Tuning a nanobody against ribosomal protein bL21m

The target was bL21m, a protein of the large subunit of the mitochondrial ribosome in bony vertebrates, and the binder was a 125-residue nanobody. Every structure and every verdict on binding here comes from computation, with no experimental measurement behind it.

Target sequence, possibly a single domain of the protein: MGQYGRLFAVVHFASRQWKVTSEDLILIGNELDLACGERIRLEKVLLVGADNFTLLGKPLLRKDLVRVEATVIEKTESWPRIIMRFRKRRNFKKKRIVTTPQTVLRINSIEIAPCLL

Starting nanobody: DVQLVESGGGLVQPGGSLRLSCAASGRTLSDYIDGWFRQAPGKEREFVVAILDPDRAFDAVSLEGRFTISRDNAKNTVYLQINSLRPEDTAVYYCASLDLPDDYYLVSHSGMDYWGQGTLVTVSS

Here is the predicted structure of the unmutated complex.
């Protein structure tokens, strides 16, 4: 509900930390072992907050206190990009055209247990 | 440097439509993720819609498809079409861009690299 306004959370996912709120998109430039359309819980939550409070983990919040849910909305490949490499021994640039697999997640919701509030 | 300037805001009646423009300057040939966010009085800035690639756009599900992003690369301009306007759509609307240097991107208030100054949309009778 909207008792506290819009909630945000900092989660640890895919070896990075993300400060997210509902409807944010996370685009990860690798293929995760997740199916498109799959709903997942981001379990490692470092903190959650709103306009007037922040709850900090020690270092993580307990799973029964906060739930961050996301959906894998797309799995695709990136636009082709040219990568320039400088090689010390030969002292010239190399061009390479690359694509990477991409996984896009949407943050569905951030919820806090009612008993804390 | 990249600069974004929004225009097209104003007073509109409920049920109306409005098209916002975001003129970009200082862009390179590299691709950007462009998006629109909004901030109602006393509220946090929230995601509205983003365009990730020429044919990949994602909108906030809560906005029921009433918001459409497009862009004109020849004019270096991003557009937001707002339909079926409601009083709760009253907000300052911001254009934002995200440079694509890495493999990890956050399309969010905290993740965008460049912001416009905003343009006010007021929906009232």
């Amino acid at each position: 509900m909207g008792q506290y306004g819009r909630l945000f959370a900092v989660v640890h996912f895919a070896s990075r930390q993300w400060k997210v709120t509902s409807e944010d998109l996370i685009l990860i430039g690798n293929e995760l072992d997740l199916a498109c359309g799959e709903r997942i819980r981001l379990e490692k939550v470092l903190l959650v907050g709103a306009d007037n409070f922040t709850l900090l983990g020690k270092p993580l919040l307990r799973k029964d206190l906060v739930r961050v849910e996301a959906t894998v909305i797309e799995k695709t490949e990136s636009w082709p990009r040219i990568i320039m490499r400088f090689r010390k021994r030969r002292n010239f640039k190399k061009k390479r055209i690359v694509t990477t697999p991409q996984t896009v997640l949407r943050i569905n919701s951030i919820e806090i247990a009612p008993c804390l509030l | 440097d990249v600069q974004l300037v929004e225009s097209g805001g104003g007073l509109v009646q409920p049920g109306g439509s409005l098209r916002l423009s975001c003129a970009a300057s200082g862009r390179t040939l590299s691709d950007y993720i462009d998006g629109w966010f909004r901030q109602a009085p006393g509220k946090e800035r929230e995601f509205v819609v983003a365009i990730l690639d020429p044919d990949r756009a994602f909108d906030a599900v809560s906005l029921e498809g009433r918001f459409t992003i497009s862009r004109d690369n020849a004019k270096n301009t991003v557009y937001l079409q707002i339909n079926s306007l409601r009083p709760e759509d009253t907000a300052v609307y911001y254009c934002a861009s995200l440079d694509l240097p890495d493999d990890y991107y956050l399309v969010s208030h905290s993740g965008m690299d460049y912001w416009g100054q905003g343009t006010l949309v007021t929906v009232s009778s």

Residues are numbered sequentially along each chain, without an antibody numbering scheme. In the starting model, the nanobody's CDR3 loop lay along a target strand and paired with it backbone to backbone: binder Asp103, Tyr105 and Val107 hydrogen-bonded to target Gly29, Leu27 and Leu25, respectively. Between them, binder Tyr104 and Leu106 rested against target Trp18.

CDR2 covered a neighboring patch, where binder Arg56 formed a salt bridge with target Glu74 and binder Phe58 sat against target Leu25, Ile73 and Glu74. The framework took part too, with Phe47, Ala60, Val61 and Ser62 gathered around target Glu23, and Glu46 paired with target Arg6.

Each candidate made one substitution in the template, meaning the best design so far, and was compared with it. The starting nanobody was the first template.

1. Asp59→Tyr, in CDR2, was expected to hurt binding. The aspartate had only grazed target Arg106, yet the tyrosine variant could not be placed on the target with confidence. So faint a contact does little to explain the result. One possibility is that a bulky ring disturbed the stretch between binder Phe58 and Ser62, which makes many contacts. The template kept Asp59.

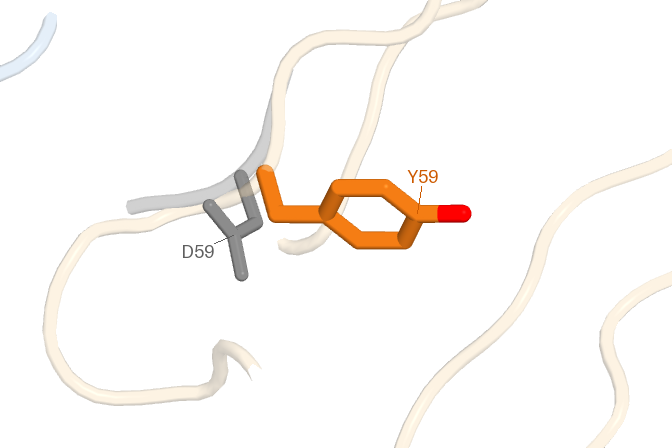
Asp59→Tyr, with the old side chain in gray and the new one in orange; target residues are blue in these close-ups, though none is near enough to appear here. Throughout, dashed lines are the polar contacts of just the one model drawn; the text goes by what most predictions agree on, which may be fewer bonds.

2. With Leu52→Ile, also in CDR2, computed binding stayed about level. Both side chains lay against target Leu27, and binder Phe58 picked up a contact with target Val104. Leucine and isoleucine are equally large and similarly hydrophobic, so moving the branch point apparently mattered little at this spot. Leu52 stayed.

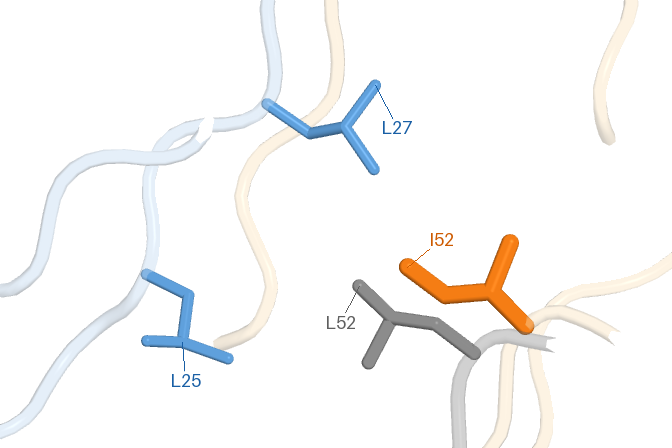
Leu52→Ile beside target Leu25 and Leu27.

3. Leu100→Ile, in CDR3, was predicted to diminish binding. The leucine had only brushed target Arg81, and the isoleucine variant had no reliable placement, so the contacts leave the loss unexplained. Isoleucine branches right next to the backbone, which may have interfered with the shape of the loop. The same swap can evidently be harmless at one position and costly at another. The template was unchanged.

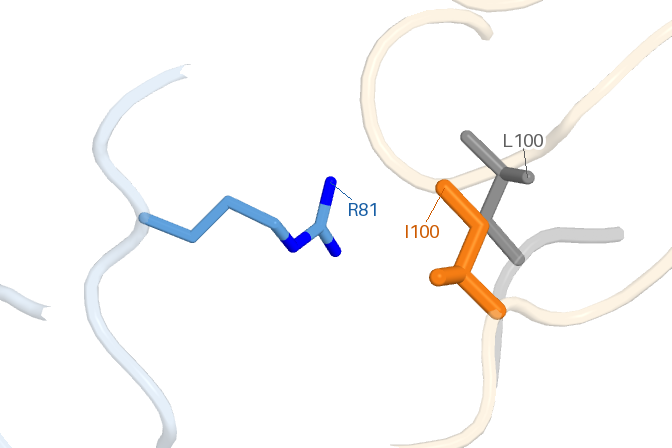
Leu100→Ile near target Arg81.

4. Computed binding went up with Tyr105→Met in CDR3. Methionine preserved the tyrosine's backbone hydrogen bond to target Leu27 and its packing against that residue, and it also reached target Trp79. A slim, flexible hydrophobic chain may fit this nonpolar patch more comfortably than a rigid ring with a hydroxyl at its tip. This candidate became the template.

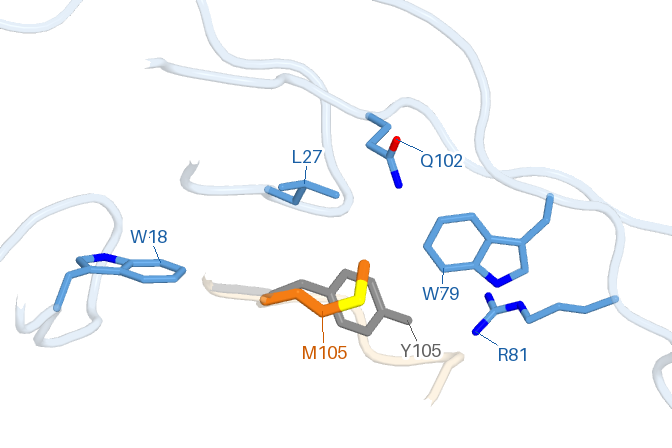
Tyr105→Met among target Trp18, Leu27, Trp79, Arg81 and Gln102.

5. His109→Pro, further along CDR3, was predicted to boost binding. The histidine had made no consistent contact with the target, and the proline only skimmed target Asp24, which hardly accounts for the gain. Because proline's ring restricts the backbone, it may have steadied the loop just past the paired strand. Pro109 joined Met105 in the template.

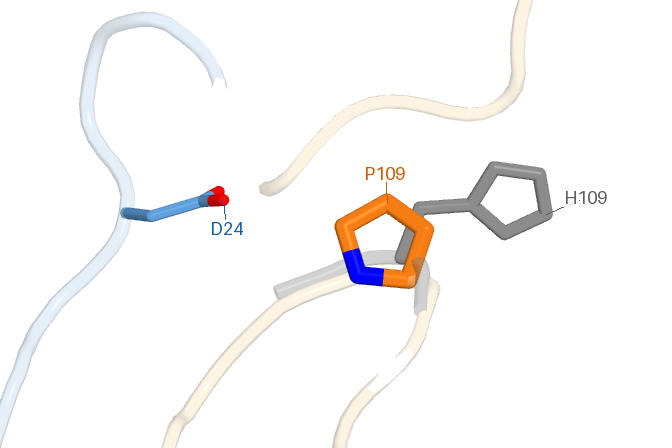
His109→Pro next to target Asp24.

6. Ser110→Gln, in CDR3, sent computed binding down. The serine had hydrogen-bonded to the backbone of target Lys19, whereas the glutamine merely leaned against that residue. Serine holds its polar group close to the main chain, and a longer side chain may have been awkward in the same space. The substitution was dropped.

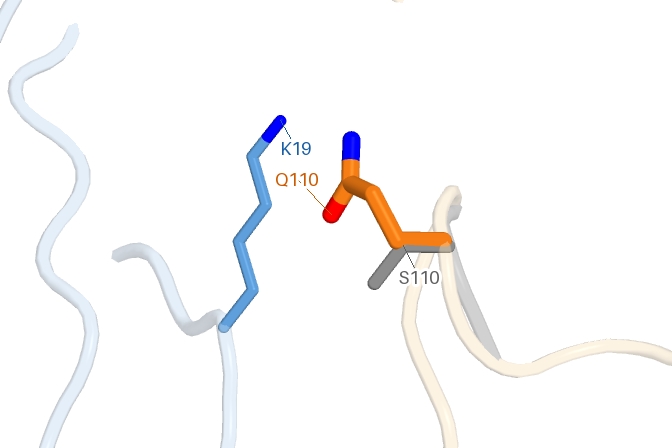
Ser110→Gln beside target Lys19.

7. Asp103→Tyr, in CDR3, made no appreciable difference to predicted binding. The backbone hydrogen bond to target Gly29 survived, and the tyrosine added some packing against that glycine. Exchanging a small acid for a large aromatic is a drastic chemical change, so the tie suggests that this position contributes mostly through its backbone. The template retained Asp103.

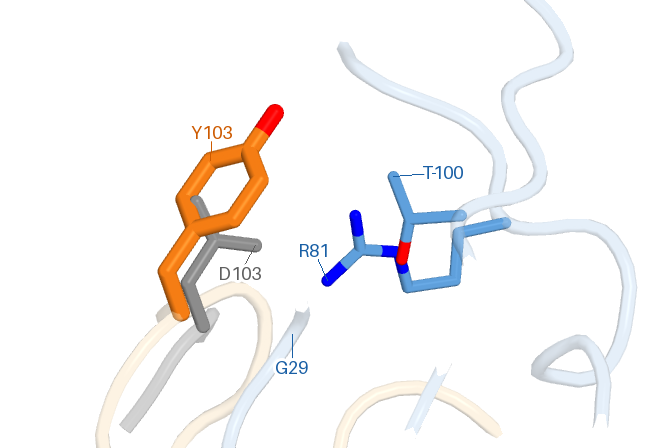
Asp103→Tyr with target Gly29, Arg81 and Thr100.

8. Arg56→Ser, in CDR2, was expected to hurt binding badly. The arginine had lain against target Glu74, formed a salt bridge with it and hydrogen-bonded to target Gln102. With serine, the model found no dependable way to seat the nanobody. Serine has neither the charge nor the reach for those interactions, which probably explains the size of the loss. Arg56 remained.

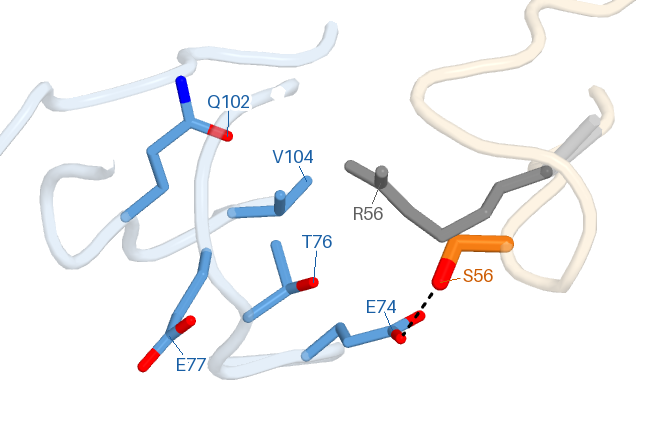
Arg56→Ser facing target Glu74, Thr76, Glu77, Gln102 and Val104.

9. At the same position, Arg56→Asn drove computed binding sharply down. Again no trustworthy arrangement emerged to replace the arginine's contacts with target Glu74 and Gln102. Asparagine can donate hydrogen bonds, but it is short and neutral. Together with the serine result, this suggests that polarity alone is insufficient and that the site needs length, positive charge or both. The template kept its arginine.

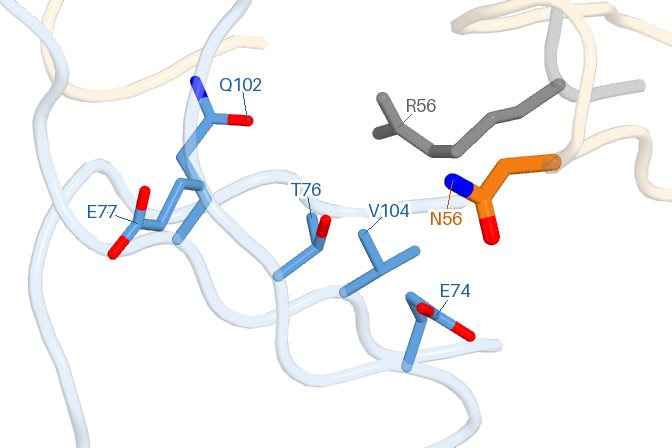
Arg56→Asn facing target Glu74, Thr76, Glu77, Gln102 and Val104.

10. Pro54→Ser, in CDR2, was predicted to diminish binding. The proline had rested on target Trp79, which the serine scarcely reached. Binder Arg56 also lost its hydrogen bond to target Gln102, and binder Glu44 lost contact with target Asp51. Proline's ring is a good partner for a flat aromatic surface, and its stiffness may also have helped aim the nearby arginine. Pro54 was retained.

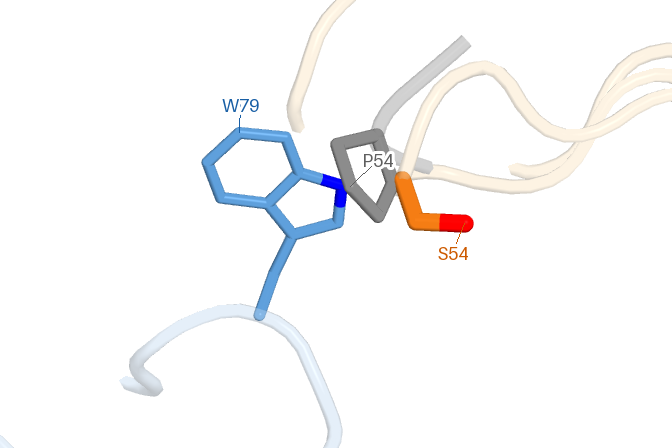
Pro54→Ser against target Trp79.

11. A steep fall in computed binding followed Val107→Ser in CDR3. The valine had both hydrogen-bonded to target Leu25 through the backbone and packed against it, while the serine variant could not be positioned with any certainty. Serine could in principle make the same backbone bond, so the side chain was the likely difference. Valine favors an extended strand and offers a hydrophobic surface to the leucine, and serine is poorer on both counts. Val107 stayed.

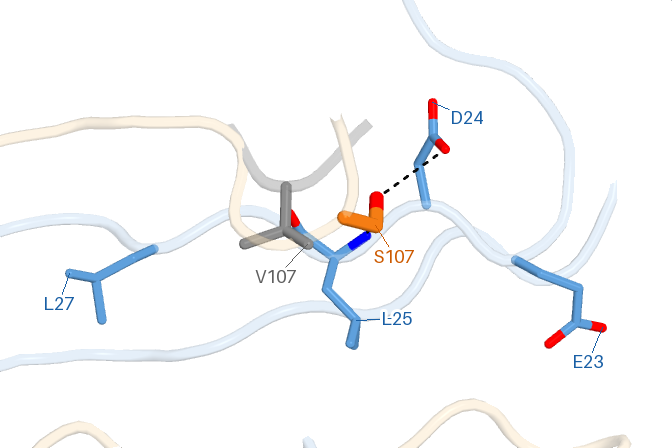
Val107→Ser with target Glu23, Asp24, Leu25 and Leu27.

12. Leu106→Asp, one residue earlier in CDR3, was expected to hurt binding severely. The leucine had nestled against target Trp18, and the aspartate variant yielded no convincing complex. A likely reason is that a carboxylate gives up favorable contact with water on entering a hydrophobic site and gets little in return. Nearby target Asp24 might also have repelled it. The template kept Leu106.

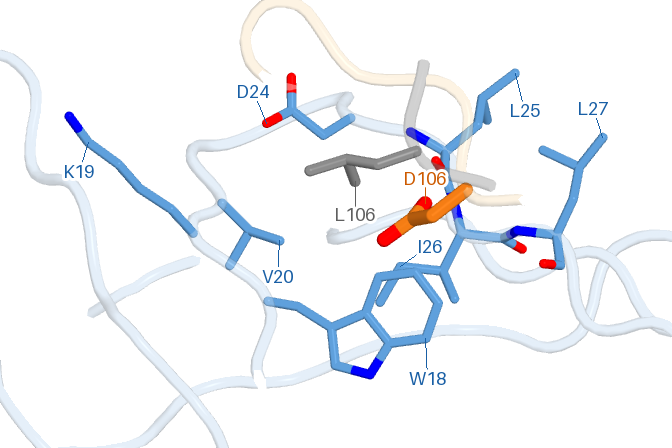
Leu106→Asp overlaid on the template's pose, with target Trp18, Lys19, Val20, Asp24, Leu25, Ile26 and Leu27.

13. With Tyr104→Gly in CDR3, computed binding went down. The tyrosine had packed against target Arg16, Trp18 and Ile28 and hydrogen-bonded to target Asn30. Glycine managed only a backbone hydrogen bond to Arg16. Binder Asp103 gained a salt bridge with that same arginine, while binder Glu44 lost contact with target Asp51. The new polar interactions apparently could not make up for a ring that spanned several target residues. Tyr104 remained.

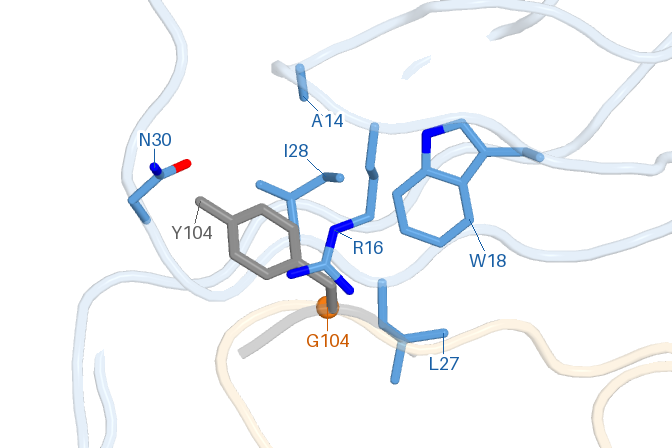
Tyr104→Gly among target Ala14, Arg16, Trp18, Leu27, Ile28 and Asn30.

14. Ser108→Gly, in CDR3, was expected to help binding. The serine had pressed against target Asp24, and the glycine made only light contact with it. Binder Leu106 now reached target Val20, although binder Ser110 gave up its hydrogen bond to the backbone of target Lys19. Glycine's small size and backbone freedom may have let the loop settle more comfortably. That hydrogen bond was evidently dispensable here, so its loss may not be the whole explanation for candidate 6. Gly108 was carried forward with Met105 and Pro109.

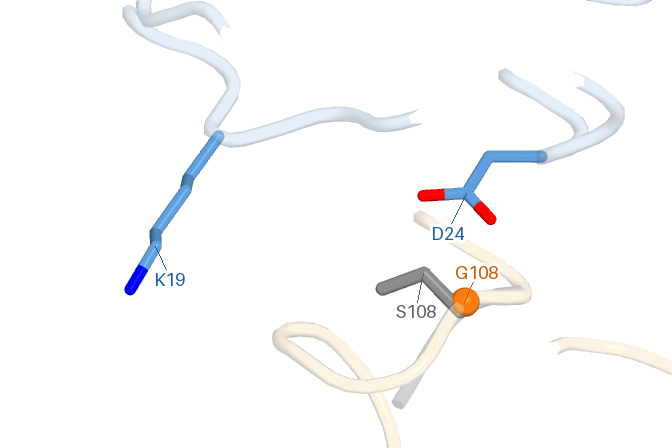
Ser108→Gly near target Lys19 and Asp24.

15. Met105→Val, in CDR3, left computed binding roughly where it was. Valine kept the backbone hydrogen bond to target Leu27 but no longer packed against it. Binder Asp103 gained packing on target Gly29, and binder Leu106 lost its contact with target Val20. In this template the methionine was no longer resting on target Trp79, so its earlier advantage over tyrosine may have owed more to shedding the ring than to that contact. Met105 stayed.

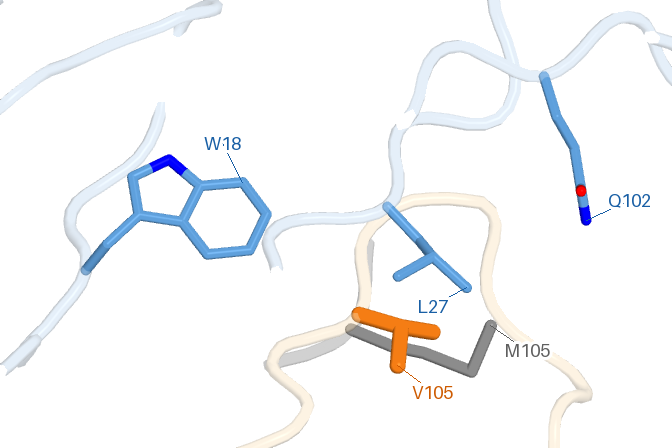
Met105→Val with target Trp18, Leu27 and Gln102.

16. Predicted binding held steady with Asp59→Ser in CDR2. In place of the aspartate's glancing contact with target Arg106, the serine formed a hydrogen bond to it involving the backbone, and binder Glu44 came to rest against target Arg6. The negative charge at position 59 therefore seemed unnecessary. Alongside the earlier tyrosine result, this points to a preference for a small side chain. The template kept Asp59.

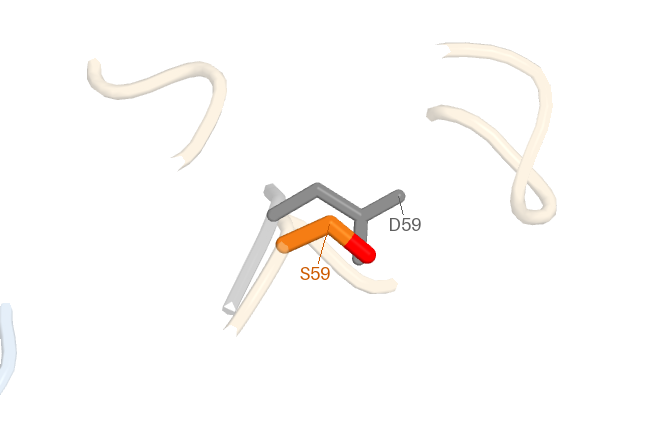
Asp59→Ser, with no target residue close enough to be drawn.

17. Met105→Ile, in CDR3, was expected neither to help nor to hurt. Isoleucine maintained the backbone hydrogen bond and packing with target Leu27 and added contact with target Trp79, while binder Leu106 lost touch with target Val20. Methionine, valine and isoleucine thus fared alike despite their different contacts, suggesting that the position accepts a range of nonaromatic hydrophobic side chains. The template was unchanged.

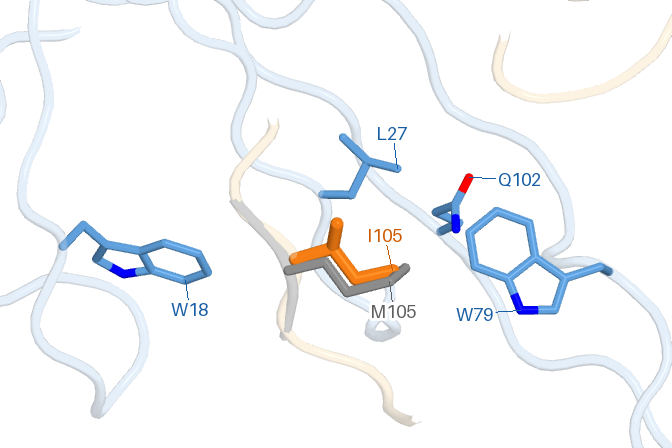
Met105→Ile with target Trp18, Leu27, Trp79 and Gln102.

The best design overall was candidate 14, which carried Tyr105→Met, Ser108→Gly and His109→Pro, all in CDR3. Its predicted binding was far better than that of the starting nanobody, and its interface was modelled with confidence. The strand pairing and the main CDR2 and framework contacts persisted, with binder Pro109 now resting on target Thr21 and binder Ser110 on target Lys19.

Final nanobody: DVQLVESGGGLVQPGGSLRLSCAASGRTLSDYIDGWFRQAPGKEREFVVAILDPDRAFDAVSLEGRFTISRDNAKNTVYLQINSLRPEDTAVYYCASLDLPDDYMLVGPSGMDYWGQGTLVTVSS

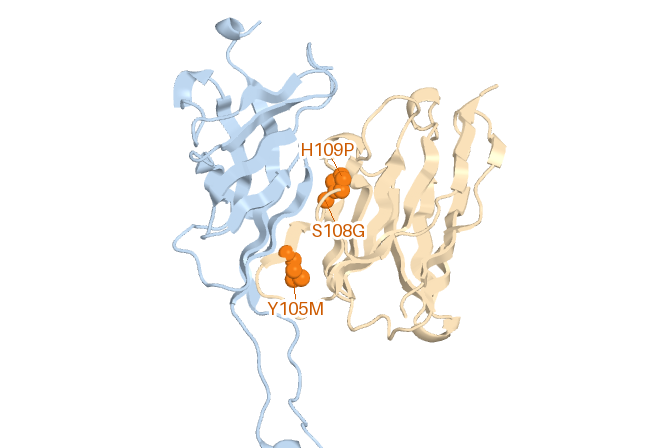
The whole final complex, with the target in pale blue, the nanobody in pale orange and the side chains that differ from the start as orange spheres.

For this target, the predictions favor a CDR3 that pairs backbone to backbone with target Leu25, Leu27 and Gly29 and supports that pairing with hydrophobic side chains. On the binder, that means valine at 107 against target Leu25, leucine at 106 against target Trp18 and Val20, and a large ring such as tyrosine at 104. Position 105 does about equally well with methionine, valine or isoleucine, and methionine is preferred to tyrosine. Just beyond the strand, the models favor glycine at 108, proline at 109 and serine over glutamine at 110.

In CDR2, the predictions favor a long, positively charged arginine at 56 for target Glu74 and Gln102, with proline at 54. Binder Phe58 and the framework residues around target Glu23 also line the modelled interface, though they were never varied. There appears to be some freedom at binder positions 52 and 103, and at 59 if the residue stays small. The changes to avoid most are short neutral residues at 56 and polar or charged ones at 106 and 107, which brought the largest predicted losses. Removing the ring at 104, adding bulk at 59 and swapping leucine for isoleucine at 100 are also expected to hurt.